The binder covers a patch of strands and loops, edged by a short stretch of helix, on a PilZ domain-containing protein from Idiomarinaceae. This surface mixes nonpolar side chains with serines, exposed backbone and a few charges.

Target sequence: MLESNDNRNFMRMSINADAKVTFHKSGETQSFNAVCLDLSAEGLSLKVPVELEKGQQLTAEVVSAGGVPSLKATAEVVHSQRLEDNSGDYILGCRIISMD

Starting minibinder, 83 residues: NAVKDFKRLIKKAKKKGPITAKELLKIIRKVLKNNPEITKKEQREVLNEIKKEAKKQSSDDTLAIYIIFTKFLWKKEKKKKNQ

Computed backbone of the complex, before any changes:
């Protein structure tokens, strides 16, 4: 049984890791569950249920097996695109500012 | 450089299907061998961290190893930019 789409198997490694996103806007701290779709030393892609604007900073905690966060990064949204699948989800392309 | 080498080798391996933890470790060792700016001390440290994670017998060993090495590469690139 194949889990992946044809184009993704050819072009890149999908990590599909659970993530927790936290961001601060207008005096409020908000968080939500997300999926990290792609990760490199330069950036990450997140599937999220919330639209965030270009320039918004966020913290992403990417979770490995066992439920313990394996990566915590501060990043900036550089691209946001609404998915066409009626899920109400967005794909965020993010530049990594720091990792820890 | 090591970031480009890692990206290239991952992309090449992905053409054959999903990457196993064993295949990922081979790629990591090749990147370390091919990039002498990564010191022997740094190589030993990141490989030891990867070995500790692999012993946890996690169903996502490949993901954990990928994240560990990606964080290592990011730290090396950050050091160079701060020169």
């Amino acid at each position: 049984m194949l889990e992946s789409n044809d184009n993704r198997n050819f072009m890149r490694m999908s990590i599909n890791a659970d993530a927790k996103v936290t961001f601060h806007k207008s005096g409020e701290t908000q968080s939500f569950n997300a999926v990290c779709l792609d990760l490199s030393a330069e950036g990450l892609s997140l599937k999220v249920p919330v639209e965030l604007e270009k320039g918004q900073q966020l913290t992403a905690e990417v979770v490995s097996a066992g439920g313990v966060p394996s990566l915590k990064a501060t990043a900036e949204v550089v691209h946001s695109q609404r998915l066409e699948d009626n899920s109400g989800d967005y794909i965020l392309g993010c530049r990594i500012i720091s990792m820890d | 450089n090591a970031v480009k080498d890692f990206k290239r080798l991952i992309k090449k391996a992905k053409k054959k299907g999903p990457i196993t933890a064993k295949e990922l470790l081979k790629i990591i060792r090749k990147v370390l061998k091919n990039n002498p700016e990564i010191t022997k001390k740094e190589q030993r440290e990141v490989l030891n961290e990867i070995k500790k994670e692999a012993k946890k017998q996690s169903s996502d060993d490949t993901l954990a190893i990928y994240i560990i090495f990606t964080k290592f590469l990011w730290k090396k690139e950050k050091k160079k930019k701060n020169q």

All structures and binding changes here are computed predictions, not observations. Each variant is built on and compared with the best design so far, the incumbent, and its replacements are discarded unless stated otherwise. Residues belong to the binder unless marked as the target's.

## Variant 1

Problem: In helix 1, I10 has no lasting hold on the target, while K14 rests against target M13. What does I10L/K14D do?

Solution: Predicted binding is about the same. L10 also stays clear, and D14 only grazes target L2 and N5, suggesting that the lysine's contact contributes little.

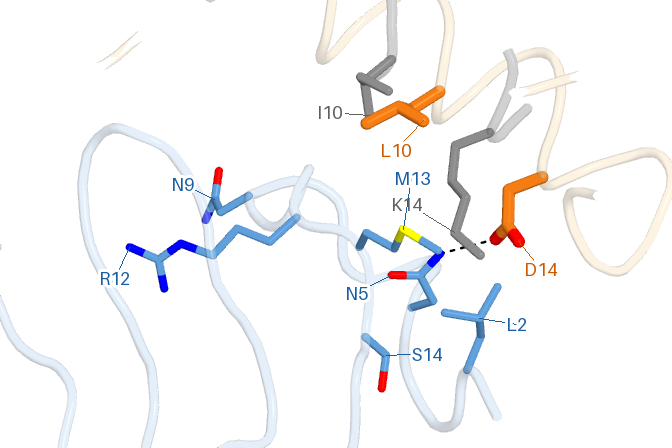
I10L/K14D near target L2, N5 and M13, with old side chains gray, new ones orange and target residues blue. Only one of the repeated predictions is pictured each time, with dashes for its possible hydrogen bonds; the discussion ignores those that don't recur across predictions.

## Variant 2

Problem: K15 in helix 1 brushes target N9, and loop residue D60 brushes target A65. How does K15E/D60E fare?

Solution: It ranks level with the incumbent. E15 loses touch, while the longer E60 settles against target A65, apparently a minor exchange.

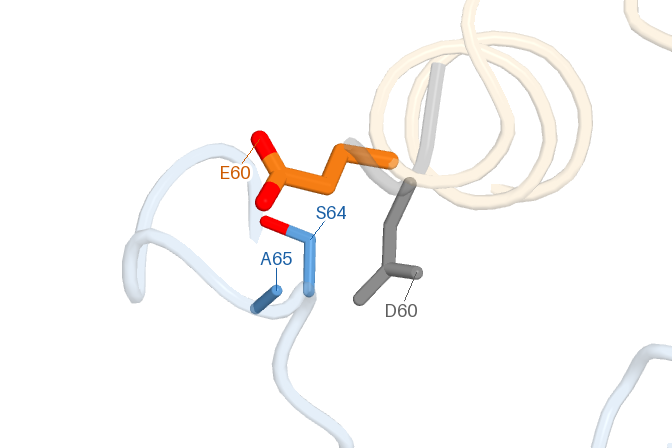
D60E beside target S64 and A65.

## Variant 3

Problem: K7 in helix 1 forms a salt bridge with target E42, and L63 in helix 4 contacts target I15 and A17. What follows from K7E/L63F?

Solution: Computed binding hardly moves. E7 hydrogen-bonds to target S40 but sits near the like charge of target E42. F63 adds target V62, V63 and S64 to the leucine's contacts, so gains may offset repulsion.

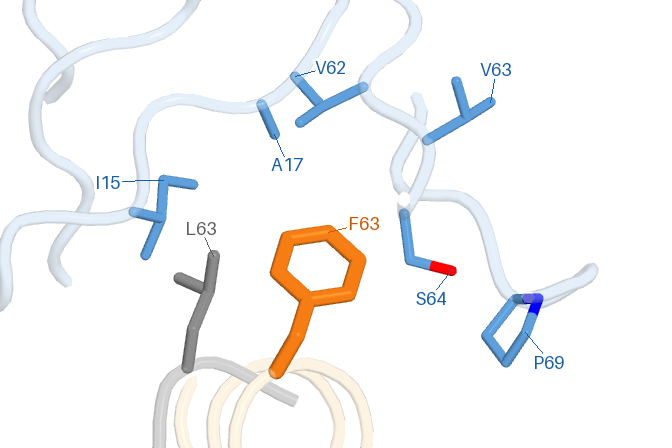
L63F among target I15, A17, V62, V63 and S64.

## Variant 4

Problem: W74 in helix 4 lies against target A41, I96, S98 and M99. What happens with W74Y?

Solution: The variant is predicted to bind far better and becomes the incumbent. Y74 keeps target S98 and M99 and hydrogen-bonds to the latter's backbone. Elsewhere, D60 bonds to the backbone of target A65, A64 and I67 reach target P69, and L63 leaves target I15. The smaller ring, tipped with a hydroxyl, probably lets the helix seat more snugly.

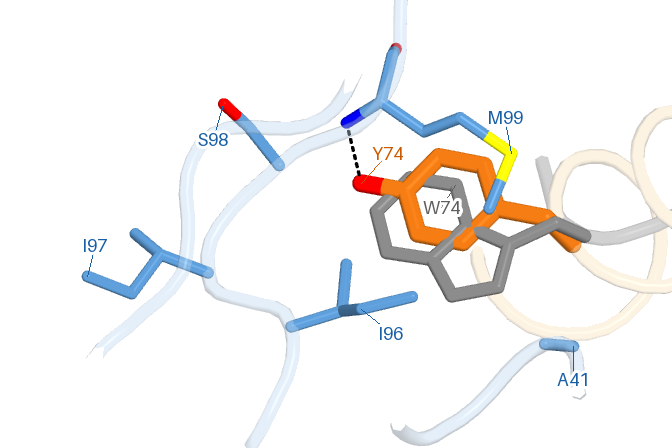
W74Y beside target A41, I96, S98 and M99.

## Variant 5

Problem: Loop residue I19 only skims target M13. What is the effect of I19E?

Solution: It ranks far lower, and the complex cannot be modelled reliably. So faint a contact does not explain this; perhaps the isoleucine supports the binder's own fold.

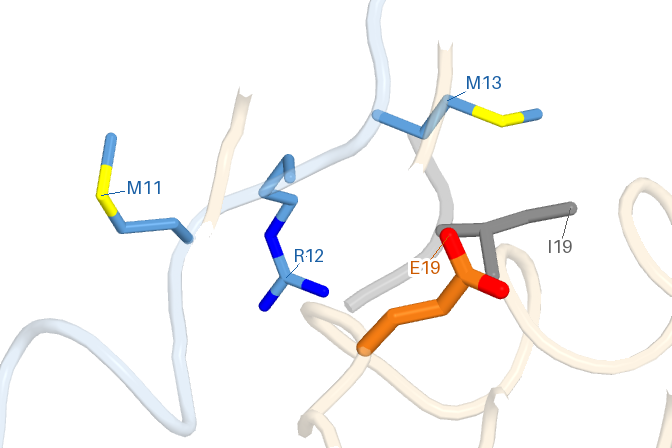
I19E near target M11, R12 and M13, with the variant laid onto the incumbent's pose.

## Variant 6

Problem: Q57, in a loop, makes no persistent contact with the target. What does Q57Y bring?

Solution: Computed binding goes down. Y57 hydrogen-bonds to the backbone of target V68, but D60 loses its bond to target A65. Accommodating the ring may disturb the neighbouring loop.

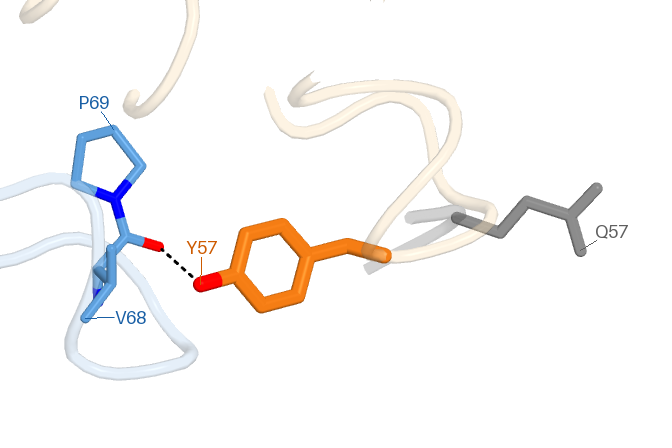
Q57Y near target V68 and P69, with the old binder laid onto the new pose.

## Variant 7

Problem: V3 in helix 1 touches target A41 and E42, while A21 in helix 2 stays off the interface. How does V3R/A21S compare?

Solution: Predicted binding is much weaker. R3 forms a salt bridge with target E42, and S21 remains clear. The binder moves: L63 regains target I15, but K7 leaves target S40 and D60 leaves target A65. The charge pair seemingly cannot compensate, though either replacement could be responsible.

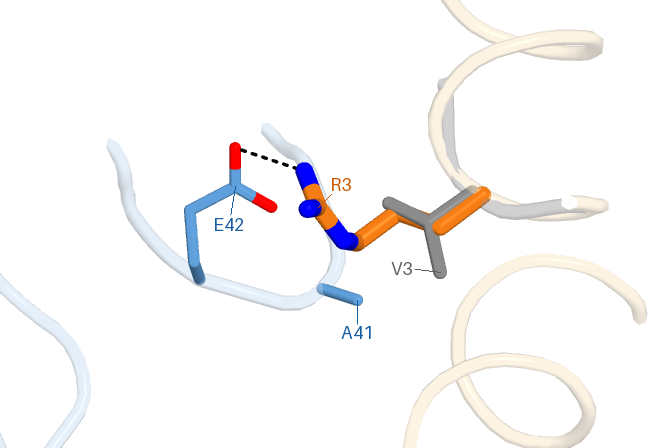
V3R beside target A41 and E42, with the old binder laid onto the new pose.

## Variant 8

Problem: K7 touches target S40 and pairs with target E42, while L63 now meets target A17 and S64. What comes of K7Q/L63F?

Solution: The modelled interface deteriorates. Q7 trades the salt bridge for a hydrogen bond to target S40, and F63 adds target I15 and V62. However, T70 loses target L71 and K71 loses target M99. Helix 4 may sit less well, but neither replacement can be singled out.

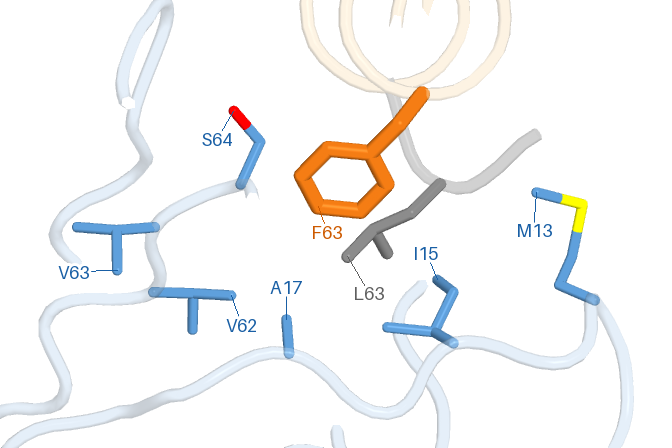
L63F among target I15, A17, V62 and S64.

## Variant 9

Problem: Loop residue K56 grazes target V68. Y66 in helix 4 leans on target L39 and hydrogen-bonds to its backbone. What does K56P/Y66K do?

Solution: The variant is predicted to bind far worse. P56 is out of contact, and K66 turns to target M13 and I15, bonding to the backbone of target S14. The binder repositions, gaining and losing the same contacts at L63, K7 and D60 as in variant 7. Losing the tyrosine's anchor is a plausible cause, although proline may also strain the loop.

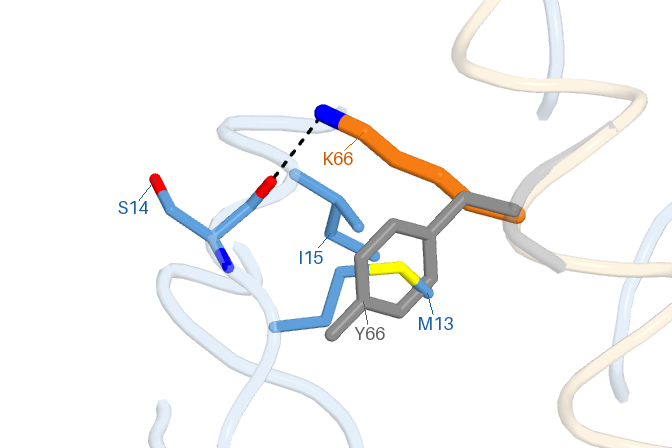
Y66K near target M13, S14 and I15, with the old binder laid onto the new pose.

## Variant 10

Problem: K14 now rests on target I15, and T70 in helix 4 on target S40 and L71. How does K14Y/T70V fare?

Solution: Computed binding goes up, making this the incumbent. Y14 spans target M13, S14 and I15, and V70 adds target L39 to the threonine's contacts. As the binder resettles, K15 reaches target M13 and K71 leaves target M99. A broad ring and a methyl in place of a hydroxyl both plausibly suit these nonpolar neighbours, so the credit cannot be divided.

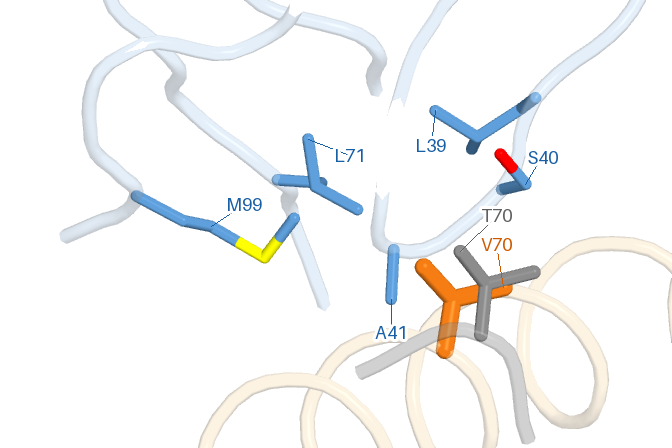
T70V among target L39, S40 and L71.

## Variant 11

Problem: Y14 covers target M13, S14 and I15, and loop residue P18 brushes target R12. What follows from Y14F/P18W?

Solution: It ranks much lower, with no dependable binding arrangement. The missing hydroxyl or a bulky tryptophan in place of rigid proline could be the cause.

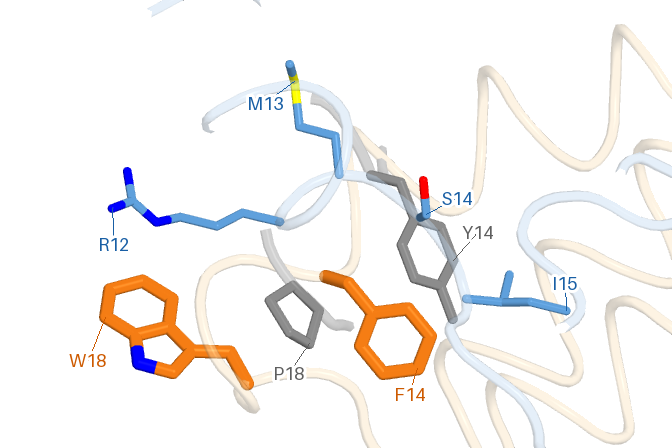
Y14F/P18W near target R12, M13, S14 and I15, with the variant laid onto the incumbent's pose.

## Variant 12

Problem: A64 in helix 4 sits against target P69. What happens with A64Y?

Solution: The modelled interface deteriorates sharply. Y64 finds no stable partner, Y14 loses target S14 and I15, and K15 loses target M13. The ring probably lacks room and unsettles the binder.

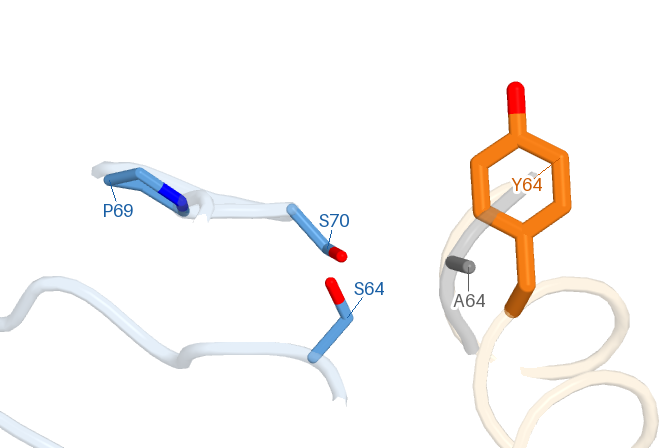
A64Y near target S64, P69 and S70.

## Variant 13

Problem: Loop residue G17 skims target R12, while I67 in helix 4 nestles among target V62, P69, S70 and L71. What does G17R/I67V do?

Solution: Predicted binding is far weaker. R17 makes no lasting contact, V67 retains only target L71, and K15 leaves target M13. Valine may underfill the site, though losing glycine's flexibility could also matter.

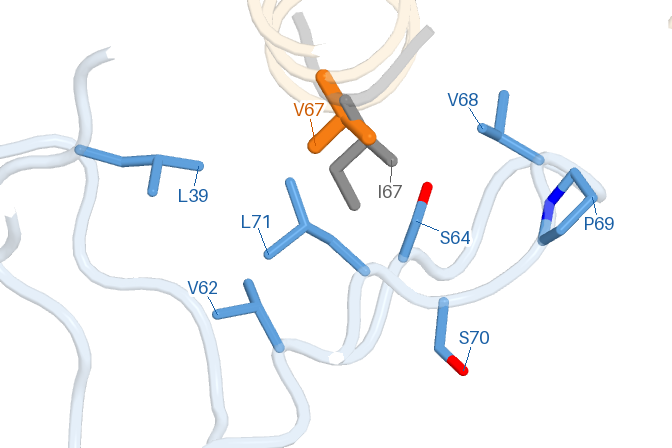
I67V among target V62, P69, S70 and L71.

## Variant 14

Problem: V70 contacts target L39, S40 and L71. How does V70F compare?

Solution: It ranks far lower, and its placement on the target is uncertain. A space that accepts threonine and valine is probably too tight for a phenyl ring.

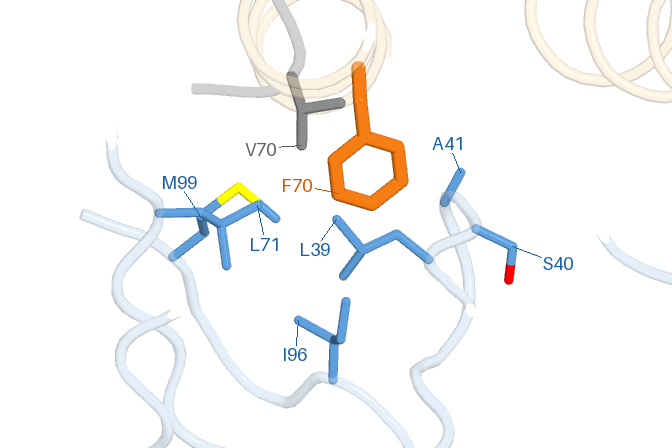
V70F among target L39, S40 and L71.

## Variant 15

Problem: K71 in helix 4 lies along target L71 and hydrogen-bonds to the backbone of target S70. What is the effect of K71L?

Solution: Computed binding falls steeply, and no reliable complex emerges. Leucine offers nonpolar surface but no side-chain hydrogen bond, which may be essential here.

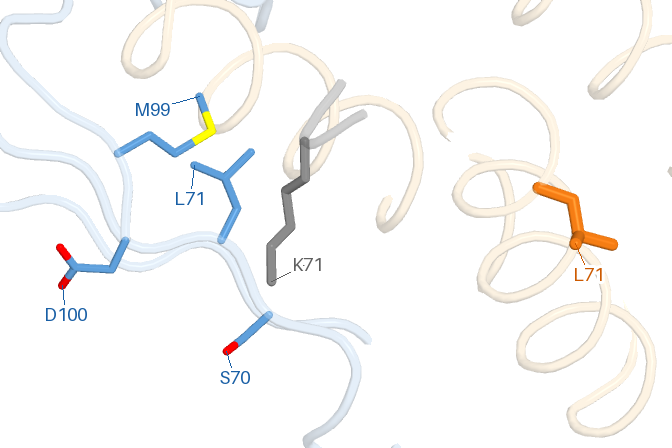
K71L near target S70 and L71, with the variant laid onto the incumbent's pose.

## Variant 16

Problem: With K71 still engaging target S70 and L71, what does K71H do?

Solution: This variant is predicted to bind much worse. H71 meets target M99 and D100 instead. Histidine can donate a hydrogen bond, but probably lacks lysine's reach.

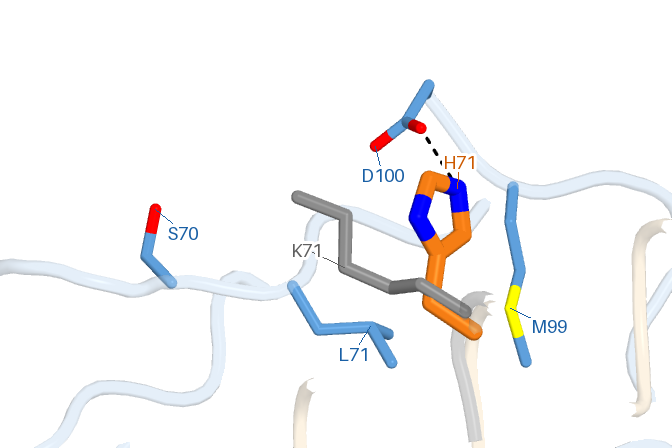
K71H among target S70, L71, M99 and D100.

## Variant 17

Problem: What if K71D reverses the charge at this same contact with target S70 and L71?

Solution: Predicted binding is much weaker, with no trustworthy placement. Short, acidic aspartate cannot donate to a backbone carbonyl. Together, the replacements here suggest a need for both length and a donor.

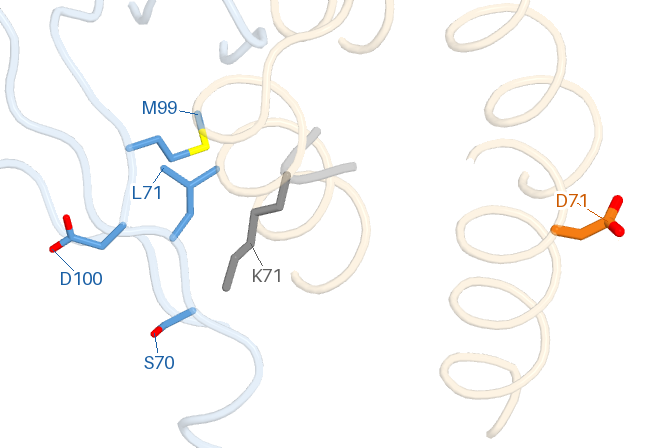
K71D near target S70, L71 and D100, with the variant laid onto the incumbent's pose.

## Variant 18

Problem: A64 presents just a methyl group to target P69. How does A64H fare?

Solution: It ranks far lower. H64 loses that contact and only brushes target S64 and S70. As with tyrosine, the ring seems too large.

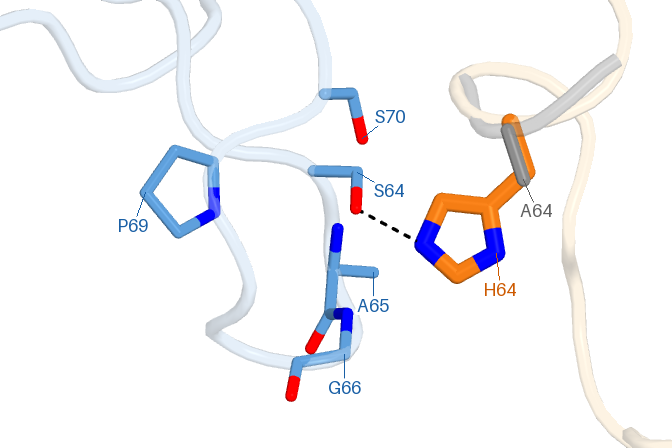
A64H near target S64, P69 and S70.

## What the target wants

The best design is variant 10, carrying K14Y/T70V/W74Y. It is predicted to bind far better than the start, with a confidently modelled interface.

Final sequence: NAVKDFKRLIKKAYKKGPITAKELLKIIRKVLKNNPEITKKEQREVLNEIKKEAKKQSSDDTLAIYIIFVKFLYKKEKKKKNQ

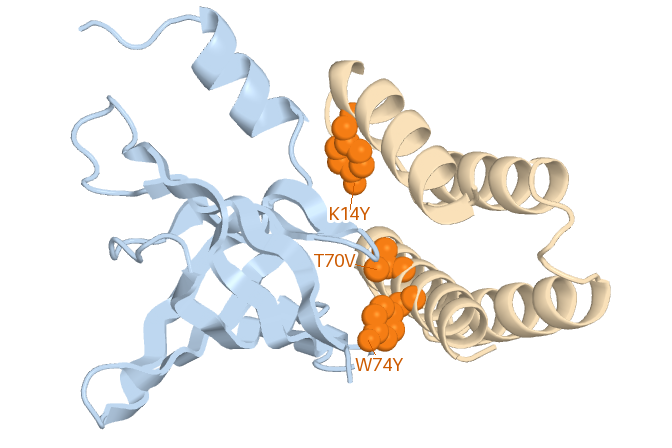
The final complex, with the target pale blue, the binder pale orange and the side chains that differ from the start as orange spheres.

The predictions favor an interface carried by helix 4, with hydrogen bonds to the target's backbone from Y66 to target L39, K71 to target S70, and Y74 to target M99. Position 74 does best with tyrosine rather than tryptophan, and position 71 with long, positively charged lysine. Between these anchors, the models favor closely fitting nonpolar side chains: alanine at 64 against target P69, isoleucine at 67 reaching target V62 and L71, and compact valine at 70 against target L39. Helix 1 adds Y14 across target M13 to I15. The support for Y14, Y66, I67 and valine over threonine at 70 comes from paired replacements and is less certain.

The predictions argue against rings at 64 or 70, leucine, histidine or aspartate at 71, glutamate at 19 and tyrosine at 57. They also caution against adding a salt bridge or hydrogen bond at the expense of contacts already in place.